Fitting a minibinder to a TNase-like protein from Nitrospirales

How can a small protein grip a surface where oily side chains sit beside charged ones? It must cover the nonpolar groups closely without denying the polar ones their partners. That is the problem posed by this site on a TNase-like domain-containing protein from Nitrospirales. Nothing here has been measured: all structures and effects on binding come from computer prediction.

The target sequence is: MHKVAWIFMLTIVSVGLEAYGSVSDADFTRQTAHVVWVFDGDTIVVTLPGKSGNYEANLMAVDAAGWGEDGGSCYALEAAEFLRSLIFDKDIVITWDSADKIDRRGRLLVYAEIDGKDVNADVIRRGNAWVPRKYPADKKAEYIEIERVARESKIGLWETCPERYLKHRPPM

The starting binder, 70 residues long, is: MSLEVKVANVNPFDPNTVDVMVKLDGKARMLHVKLSPETIEHVKKHGTLDEPELSPELREAIIEAIKKAQ

Predicted complex (target, then binder):
Amino acid sequence: MHKVAWIFMLTIVSVGLEAYGSVSDADFTRQTAHVVWVFDGDTIVVTLPGKSGNYEANLMAVDAAGWGEDGGSCYALEAAEFLRSLIFDKDIVITWDSADKIDRRGRLLVYAEIDGKDVNADVIRRGNAWVPRKYPADKKAEYIEIERVARESKIGLWETCPERYLKHRPPM
Amino acid sequence: MSLEVKVANVNPFDPNTVDVMVKLDGKARMLHVKLSPETIEHVKKHGTLDEPELSPELREAIIEAIKKAQ
């Protein structure tokens, strides 16, 4: 059989709807989720109790470097590895913001906790992510202060990444 | 030319694809390695991957990812 492995440099996900779970308003409760993949420093895939399929989720109020066509931007691998070290293949508790609970692409927007600790805050505190300024979030002001401390202390991406990678992040 | 494999995982939305985080010549990249269902079953049964175009490090990481997804 001439089954040949293919390597694609670009992310193309061509899957049927049944690989993705569905949600309704009643599903937005504090609950346990199991982390089956960490795609980057702010994007994970989880399973939910009593539901079939997989759910893509973003950490609410958290932006990390992602994977582009020219490779990852600065700190993309480090941020993904850090988040993976905290939560991959573990149960987390997810909670929801008073604003949007799903983004325009259908991804869940979550606050993640593990062992009573705020994962969203921890990735920011360790310089693996920053806070997007454009969108509302219940914990935004808290997270901006955590980011400011990390940035001023030159922690993580704030030490390592050249200014050109920081241009679209909060001003110093 | 150097390739360093960091993380490999079967894609949760496509069980025939293994997502691999690498450093390739010092740059971080995400590879999407598509395999046939027959190849995946062979790895599950025998723990080997007969794909000579893949580096030994990449083959080993893909094998481990497939075994862990069982």
């Amino acid at each position: 059989m001439h089954k040949v492995a293919w390597i694609f440099m670009l992310t193309i996900v061509s899957v049927g709807l049944e690989a993705y779970g569905s949600v309704s308003d009643a599903d937005f409760t504090r609950q346990t989720a199991h982390v089956v993949w960490v795609f980057d420093g702010d994007t994970i895939v989880v399973t939910l109790p009593g539901k079939s399929g997989n759910y893509e989720a973003n950490l609410m109020a958290v932006d990390a470097a992602g994977w582009g066509e020219d490779g990852g931007s600065c700190y993309a691998l480090e941020a993904a590895e850090f988040l993976r070290s905290l939560i991959f293949d573990k149960d987390i508790v997810i909670t929801w913001d008073s604003a949007d609970k799903i983004d325009r692409r259908g991804r869940l927007l979550v606050y993640a906790e593990i062992d009573g600790k705020d994962v969203n805050a921890d990735v920011i505190r360790r310089g693996n992510a920053w806070v997007p300024r454009k969108y509302p979030a219940d914990k935004k002001a808290e997270y901006i202060e955590i980011e400011r401390v990390a940035r001023e202390s030159k922690i993580g991406l704030w030490e390592t990444c050249p200014e050109r990678y920081l241009k679209h992040r909060p001003p110093m | 030319m150097s390739l360093e494999v960091k993380v490999a995982n079967v894609n949760p939305f496509d069980p025939n694809t293994v997502d691999v985080m690498v450093k390739l010549d010092g740059k971080a990249r995400m590879l999407h390695v598509k395999l046939s269902p027959e190849t995946i079953e062979h790895v599950k049964k025998h723990g080997t991957l007969d794909e000579p175009e893949l580096s030994p490090e990449l083959r080993e990481a893909i094998i481990e990812a497939i075994k862990k997804a069982q």

The binder lays three strands and a loop across the target's strand residues Trp37, Phe39 and Val45, its loop residue Trp67, and a helix bearing Leu77, Glu81 and Arg84. Every substitution is in the binder, and each mutant is built from, and compared with, the best design so far.

The binder's loop residue Pro12 rests against the target's Val36, Trp37, Val45 and Asn54, with a backbone hydrogen bond to Asn54. Arg29, in the third strand, only grazes the target's Trp67, Glu69 and Gly71. How do P12Y and R29V together affect predicted binding? Very negatively, and the model cannot place the binder reliably. Tyrosine may be too large for the proline's niche, but this pair cannot separate the two effects.

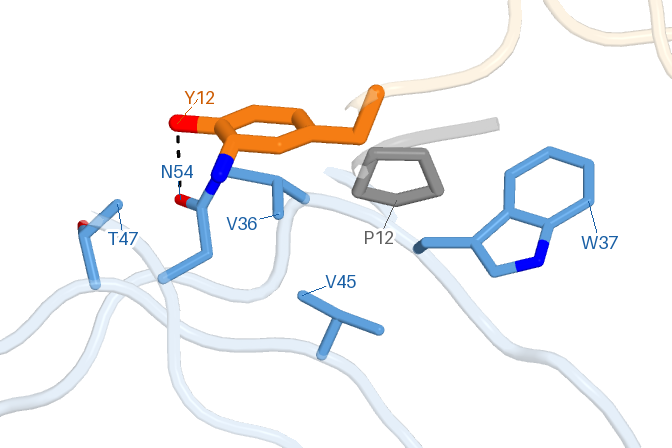
P12Y near the target's Val36, Trp37, Val45 and Asn54, with the old side chain gray, the new one orange and target residues blue. In every panel, a dashed line is a polar contact in that particular model; the description keeps to bonds found in a majority of the models.

Now take P12F alone, replacing the same proline beside the target's Trp37 and Val45. Would you agree that this mutant should bind better? The prediction disagrees: it is far worse, again without a dependable pose. Both aromatic replacements probably crowd the niche, and both give up the ring that stiffens the loop's backbone.

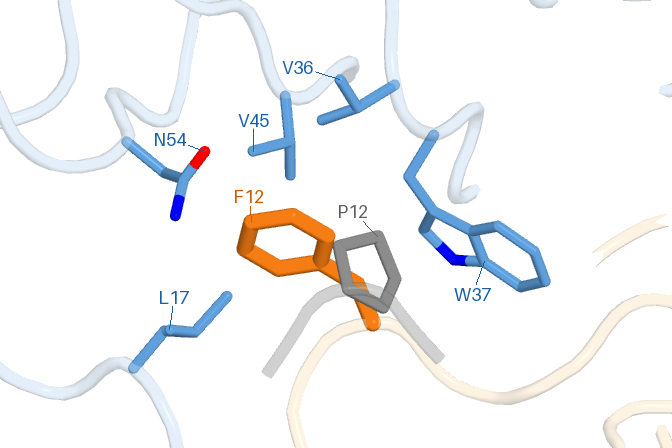
P12F among the target's Val36, Trp37, Val45 and Asn54.

Imagine a mutant differing only by K34Y, at a third-strand position with no lasting target contact. How would its affinity compare? It is predicted to be lower. The tyrosine reaches the target's Ala5 and Ile7, away from the main site. These contacts do not explain the loss, but they show that touching more of the target need not help.

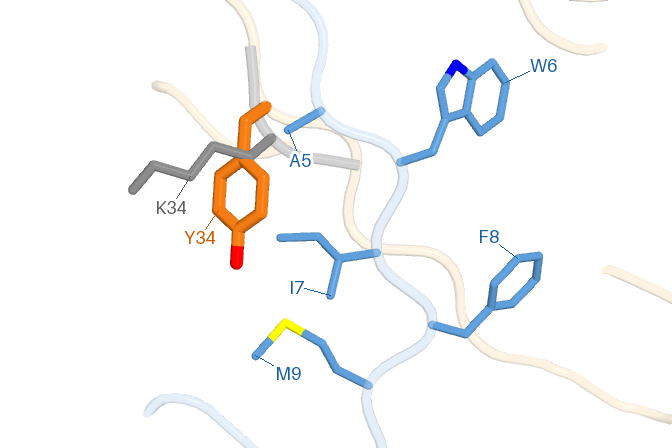
K34Y beside the target's stretch from Ala5 to Met9.

In the binder's second strand, Met21 nestles among the target's Trp37, Trp67, Leu77 and Ala80, while the binder's loop residue Leu35 has no regular partner on the target. What do M21Y and L35D do to modelled binding? They weaken it greatly, leaving no credible pose. A rigid ring may not fit where flexible methionine does, or aspartate may disturb the binder's fold.

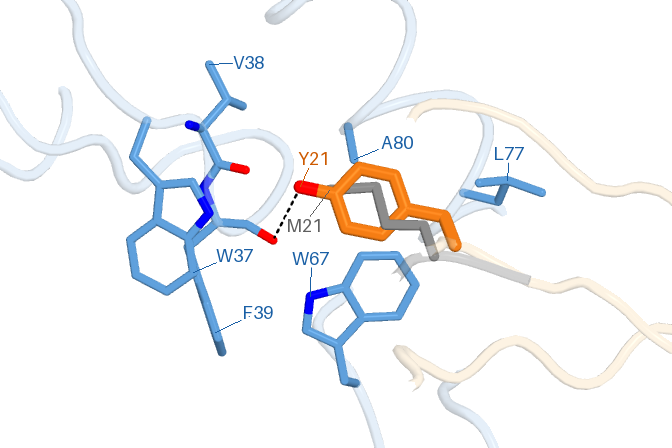
M21Y amid the target's Trp37, Phe39, Trp67, Leu77 and Ala80.

The binder's Lys23, in the second strand, and Ala28, in the third, both touch the target's Leu77. Ala28 also forms a backbone hydrogen bond with the target's Gly72. Is it fair to claim that K23V with A28L makes a better binder? No, it is predicted to be much worse, and its placement is uncertain. Valine may fall short of Leu77, or leucine may crowd it.

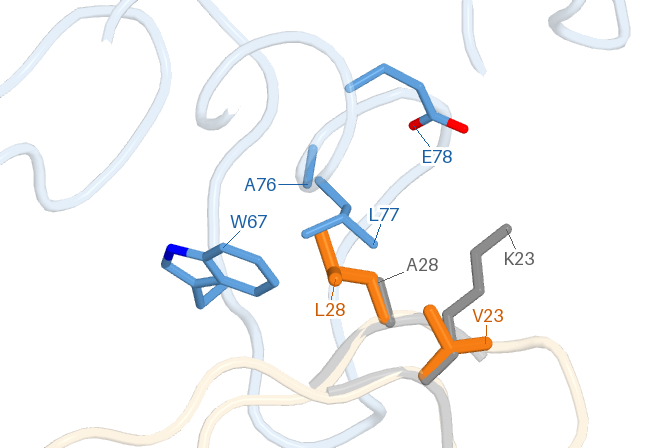
K23V and A28L, laid onto the earlier design's pose, near the target's Trp67 and Leu77.

Picture a version carrying K6Y and V7A in the first strand, where Lys6 lies against the target's Leu77 and Val7 against its Trp37 and Arg84. Where would its affinity fall? The predicted affinity is higher, and both substitutions are kept. Tyr6 covers Glu81 as well as Leu77, Ala7 retains valine's partners, and the binder's Lys68 no longer sits near the like charge of Arg84. Broader packing and less repulsion could both help, though neither substitution can be credited alone.

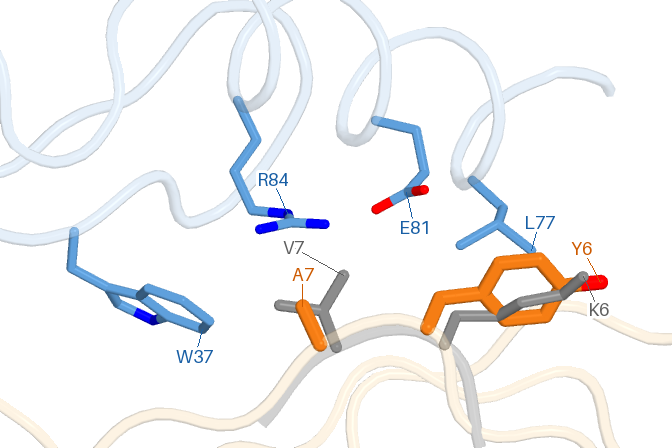
K6Y and V7A facing the target's Trp37, Leu77, Glu81 and Arg84.

The binder's His32, in the third strand, makes no consistent contact with the target. How does H32Q change computed binding? It improves it, and the substitution is carried forward. Glutamine makes no consistent contact either, so the interface offers no explanation.

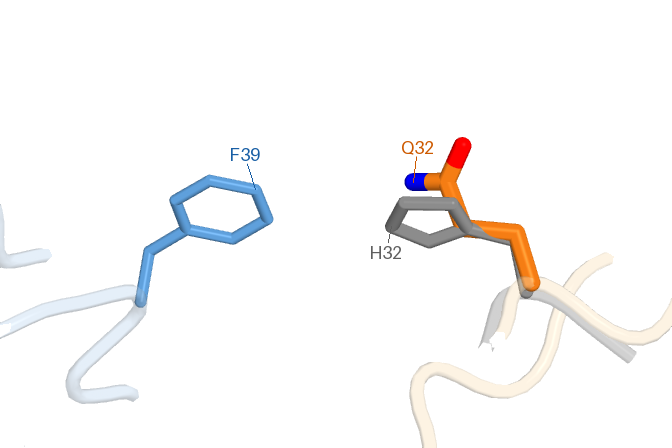
H32Q with the target's Phe39 nearby.

The binder's Thr17, in the second strand, also stays clear of the target. Would you accept that T17Q improves on the best design so far? The model says it binds worse. Gln17 gains no steady partner, while the binder's Asp19 loses a hydrogen bond to the target's Trp37 and its Met21 leaves the target's Leu77. Threonine favors strands, so it may support these residues along the same strand.

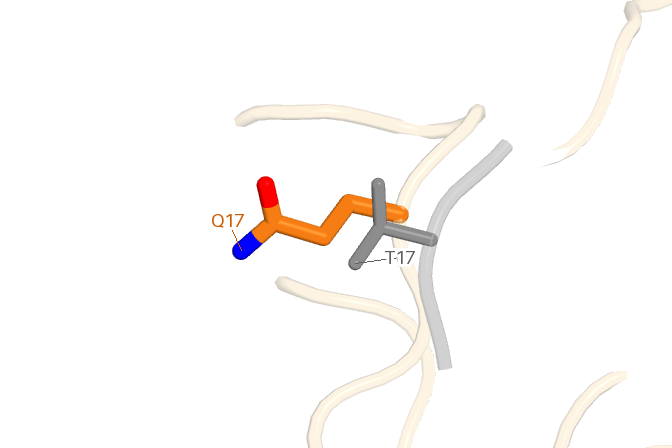
T17Q, with no target residue close enough to be drawn.

The binder's first-strand Asn9 hydrogen-bonds to the backbone of the target's Val36 and leans on Trp37. Its loop residue Phe13 touches the target's Val45, Asn54 and Glu56. How would a mutant with N9D and F13Y compare? Its predicted affinity is far lower, with no trustworthy pose. Aspartate lacks asparagine's hydrogen-bond donor, and tyrosine adds a hydroxyl to a packed ring; either could be responsible.

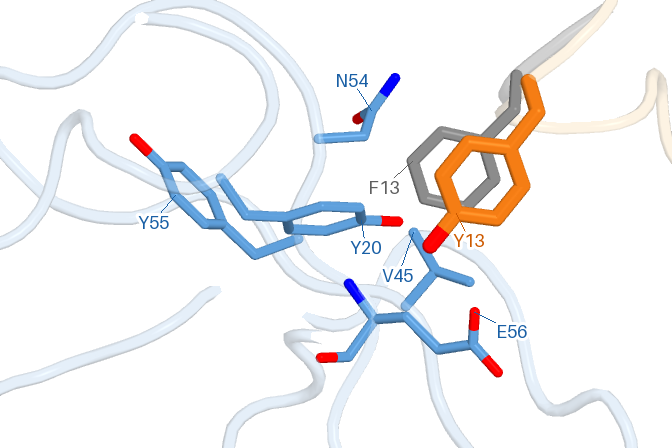
F13Y, laid onto the earlier design's pose, near the target's Tyr20, Val45, Asn54 and Glu56.

The binder's Tyr6 spans Leu77 and Glu81 on the target's helix. What is the predicted effect of Y6L? A large drop in binding. Leucine keeps Leu77 but loses Glu81, so that, like the original lysine, it covers only part of the surface. This suggests that tyrosine's broad ring matters more than oiliness alone.

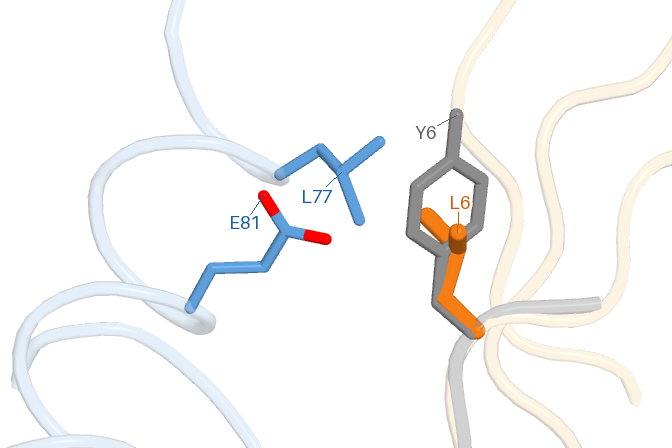
Y6L beside the target's Leu77 and Glu81, with the old binder laid onto the new pose.

The binder's Ala28 sits against the target's Leu77. Suppose someone claims that A28G binds better: do you agree? The prediction does, and this becomes the best design so far. Gly28 only brushes the target's Trp67, Gly71, Gly72 and Leu77. Removing the methyl group may relieve crowding or free the backbone, which would fit the earlier poor result with leucine here, although that mutant had a second substitution.

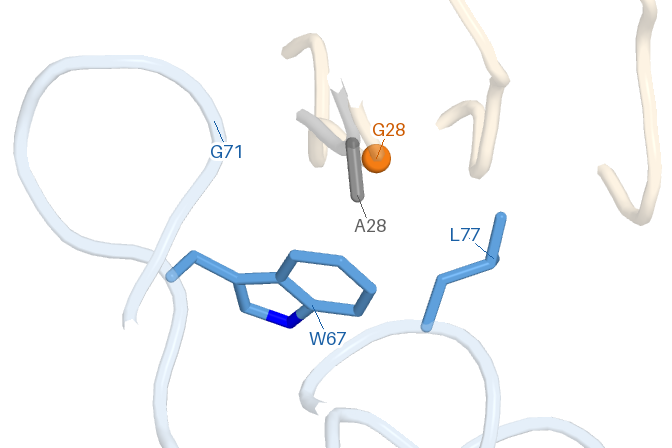
A28G near the target's Trp67, Gly71 and Leu77.

Consider changing only A7L, where the binder's alanine tucks against the target's Trp37 and Arg84. How would affinity compare? It is predicted to be much lower, and no convincing pose emerges. Alanine and valine both fit here, so leucine probably exceeds the available room.

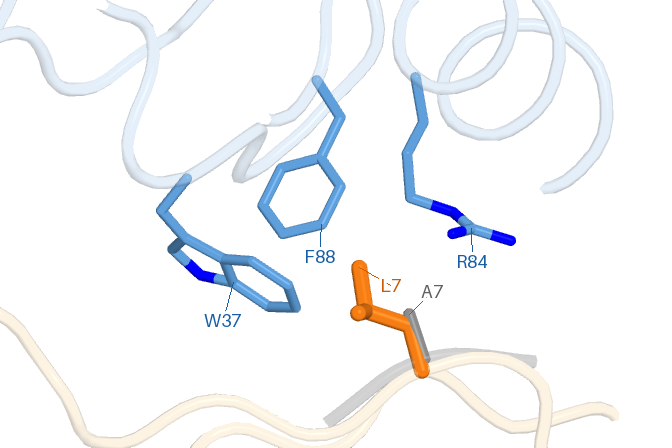
A7L, laid onto the earlier design's pose, by the target's Trp37, Arg84 and Phe88.

The binder's second-strand Val22 has only a glancing contact with the target's Leu77. How is modelled binding affected by V22A? It isn't, really, and valine stays. Alanine touches Leu77 just as lightly. Elsewhere, the binder's Phe13 meets the target's Ala19, its Val33 meets Ile7, and its Lys34 forms a backbone hydrogen bond with Trp6, all without a net gain. This side chain seems to contribute little to the interface.

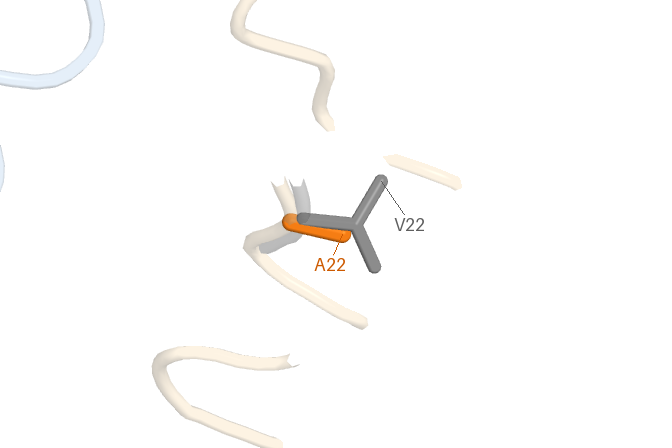
V22A, with the old binder laid onto the new pose and no target residue close enough to be drawn.

In the third strand, the binder's Met30 lies among the target's aromatic Trp37, Phe39 and Trp67. Does the claim that M30F binds better hold up? No, predicted binding is far worse and the pose is unreliable. Methionine can bend to fit between rings, whereas a stiff phenyl group probably cannot.

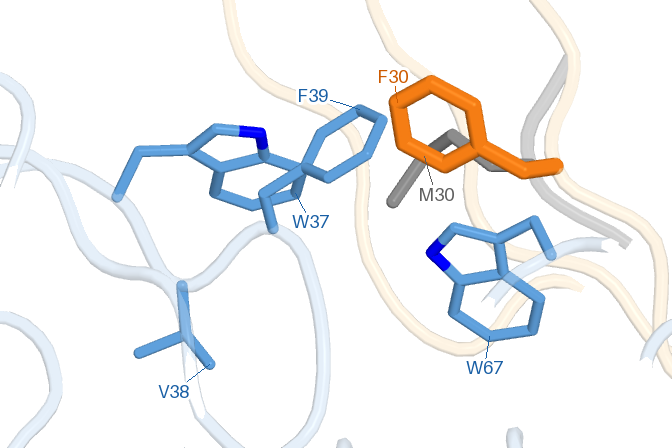
M30F, laid onto the earlier design's pose, among the target's Trp37, Phe39 and Trp67.

The binder's Phe13 now contacts the target's Tyr20, Val45, Asn54, Tyr55 and Glu56. What affinity would you expect with F13E? The computed affinity is much lower, and the model finds no secure placement. Glutamate removes the ring and would bring a negative charge near Glu56, likely a poor trade on this partly nonpolar patch.

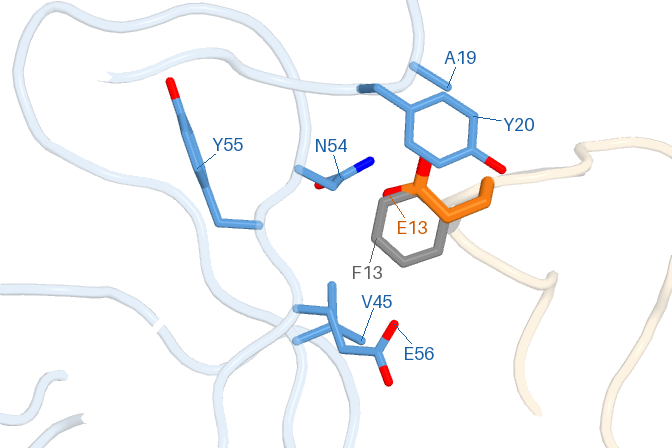
F13E, laid onto the earlier design's pose, near the target's Tyr20, Val45, Tyr55 and Glu56.

The binder's second-strand Asp19 both touches and hydrogen-bonds to the target's Trp37. What does D19S do to predicted binding? It harms it greatly. Serine still touches Trp37, but the hydrogen bond disappears and the binder shifts. Its Ala7 leaves the target's Trp37, its Phe13 leaves Glu56, and its Asn9 loses the bond to Val36 while meeting Phe88. Aspartate's bond to the tryptophan appears to hold the wider interface in register.

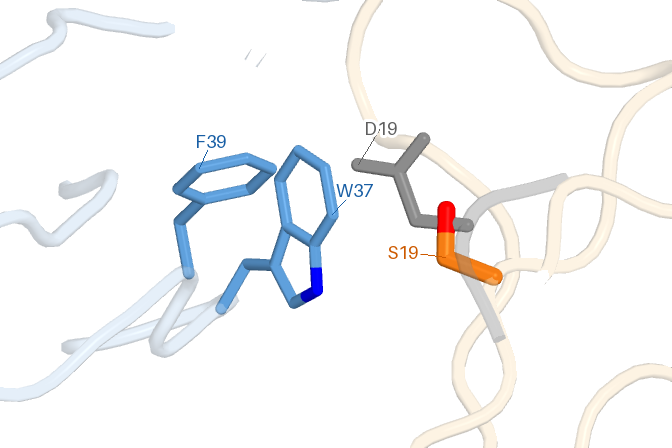
D19S next to the target's Trp37 and Phe39.

Take F13Y with K27P. The binder's Phe13 covers the patch around the target's Tyr20 and Val45, while its third-strand Lys27 skims the target's Asp70 and Gly71. Would you agree that this mutant binds better? The model rates it far worse. Tyr13 keeps Val45 and Asn54 and hydrogen-bonds to Glu56's backbone, but loses Tyr20 and Tyr55; Pro27 touches the target's Ser73. As the binder shifts, its Met21 gains Trp37, its Met30 loses it, and its Asn9 no longer bonds to Val36. The hydroxyl may displace the loop, or proline may distort the strand.

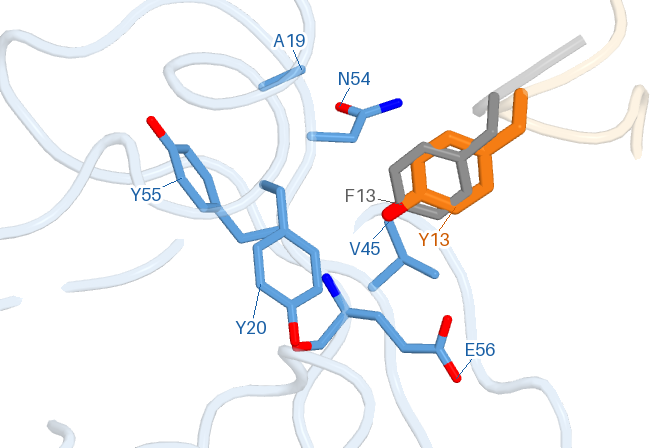
F13Y near the target's Tyr20, Val45, Asn54, Tyr55 and Glu56.

Imagine K27H alone, replacing that lysine at the edge of the target's Asp70 and Gly71. How would its affinity compare? It is predicted to be lower, although histidine settles against Gly71. Like proline, histidine is mostly uncharged, so it may forfeit a loose attraction to Asp70.

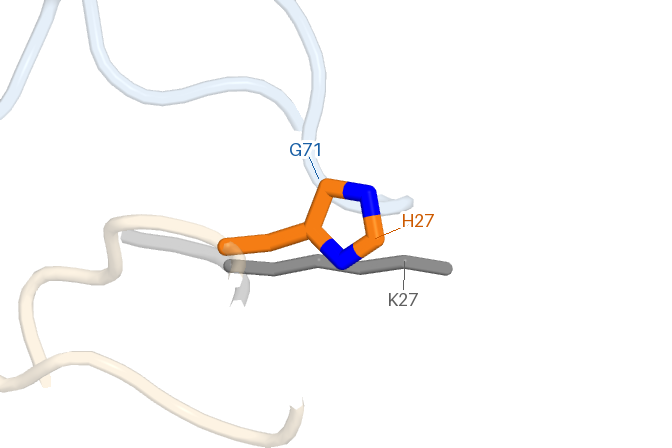
K27H by the target's Gly71, with the old binder laid onto the new pose.

The best design overall carries K6Y, V7A, A28G and H32Q. It is predicted to bind far better than the starting binder, with a confidently modelled interface.

Its sequence is: MSLEVYAANVNPFDPNTVDVMVKLDGKGRMLQVKLSPETIEHVKKHGTLDEPELSPELREAIIEAIKKAQ

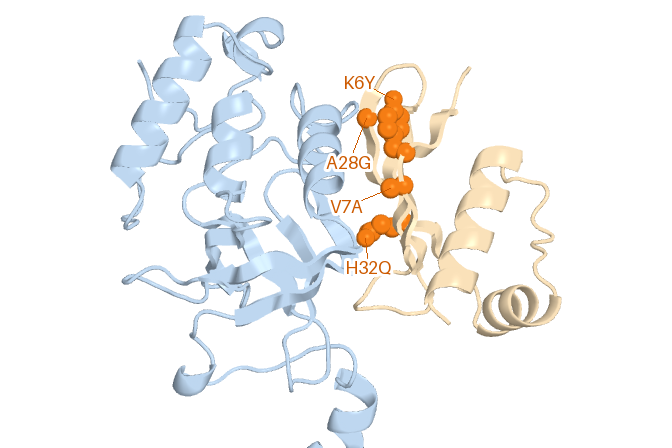
The final complex, with the target pale blue, the binder pale orange and the side chains that differ from the start as orange spheres.

What, then, does this target want? The predictions favor a close fit around its Trp37. On the binder, that means a small side chain at position 7, aspartate at 19 to hydrogen-bond with the tryptophan, and flexible methionine at 30 among the aromatic rings. Asn9 bonds to the target's Val36 backbone and Met21 covers its Trp67, Leu77 and Ala80, though each was changed only as part of a pair. The binder's loop does best with compact proline at 12 and phenylalanine at 13 over the target's Val45 and Asn54, and tyrosine at 6 suits the target's helix by spanning Leu77 and Glu81. Around the edges, the predictions favor the binder's Thr17, Lys27, Gly28 and Gln32, for less certain reasons.

They argue against extra bulk at binder positions 7, 12 and 30, and possibly 21 and 28, against a negative charge at 13, and against giving up the ring at 6 or the hydrogen bond at 19. New contacts outside the main site bring no predicted gain in these mutants, so the model favors preserving the fit at its center.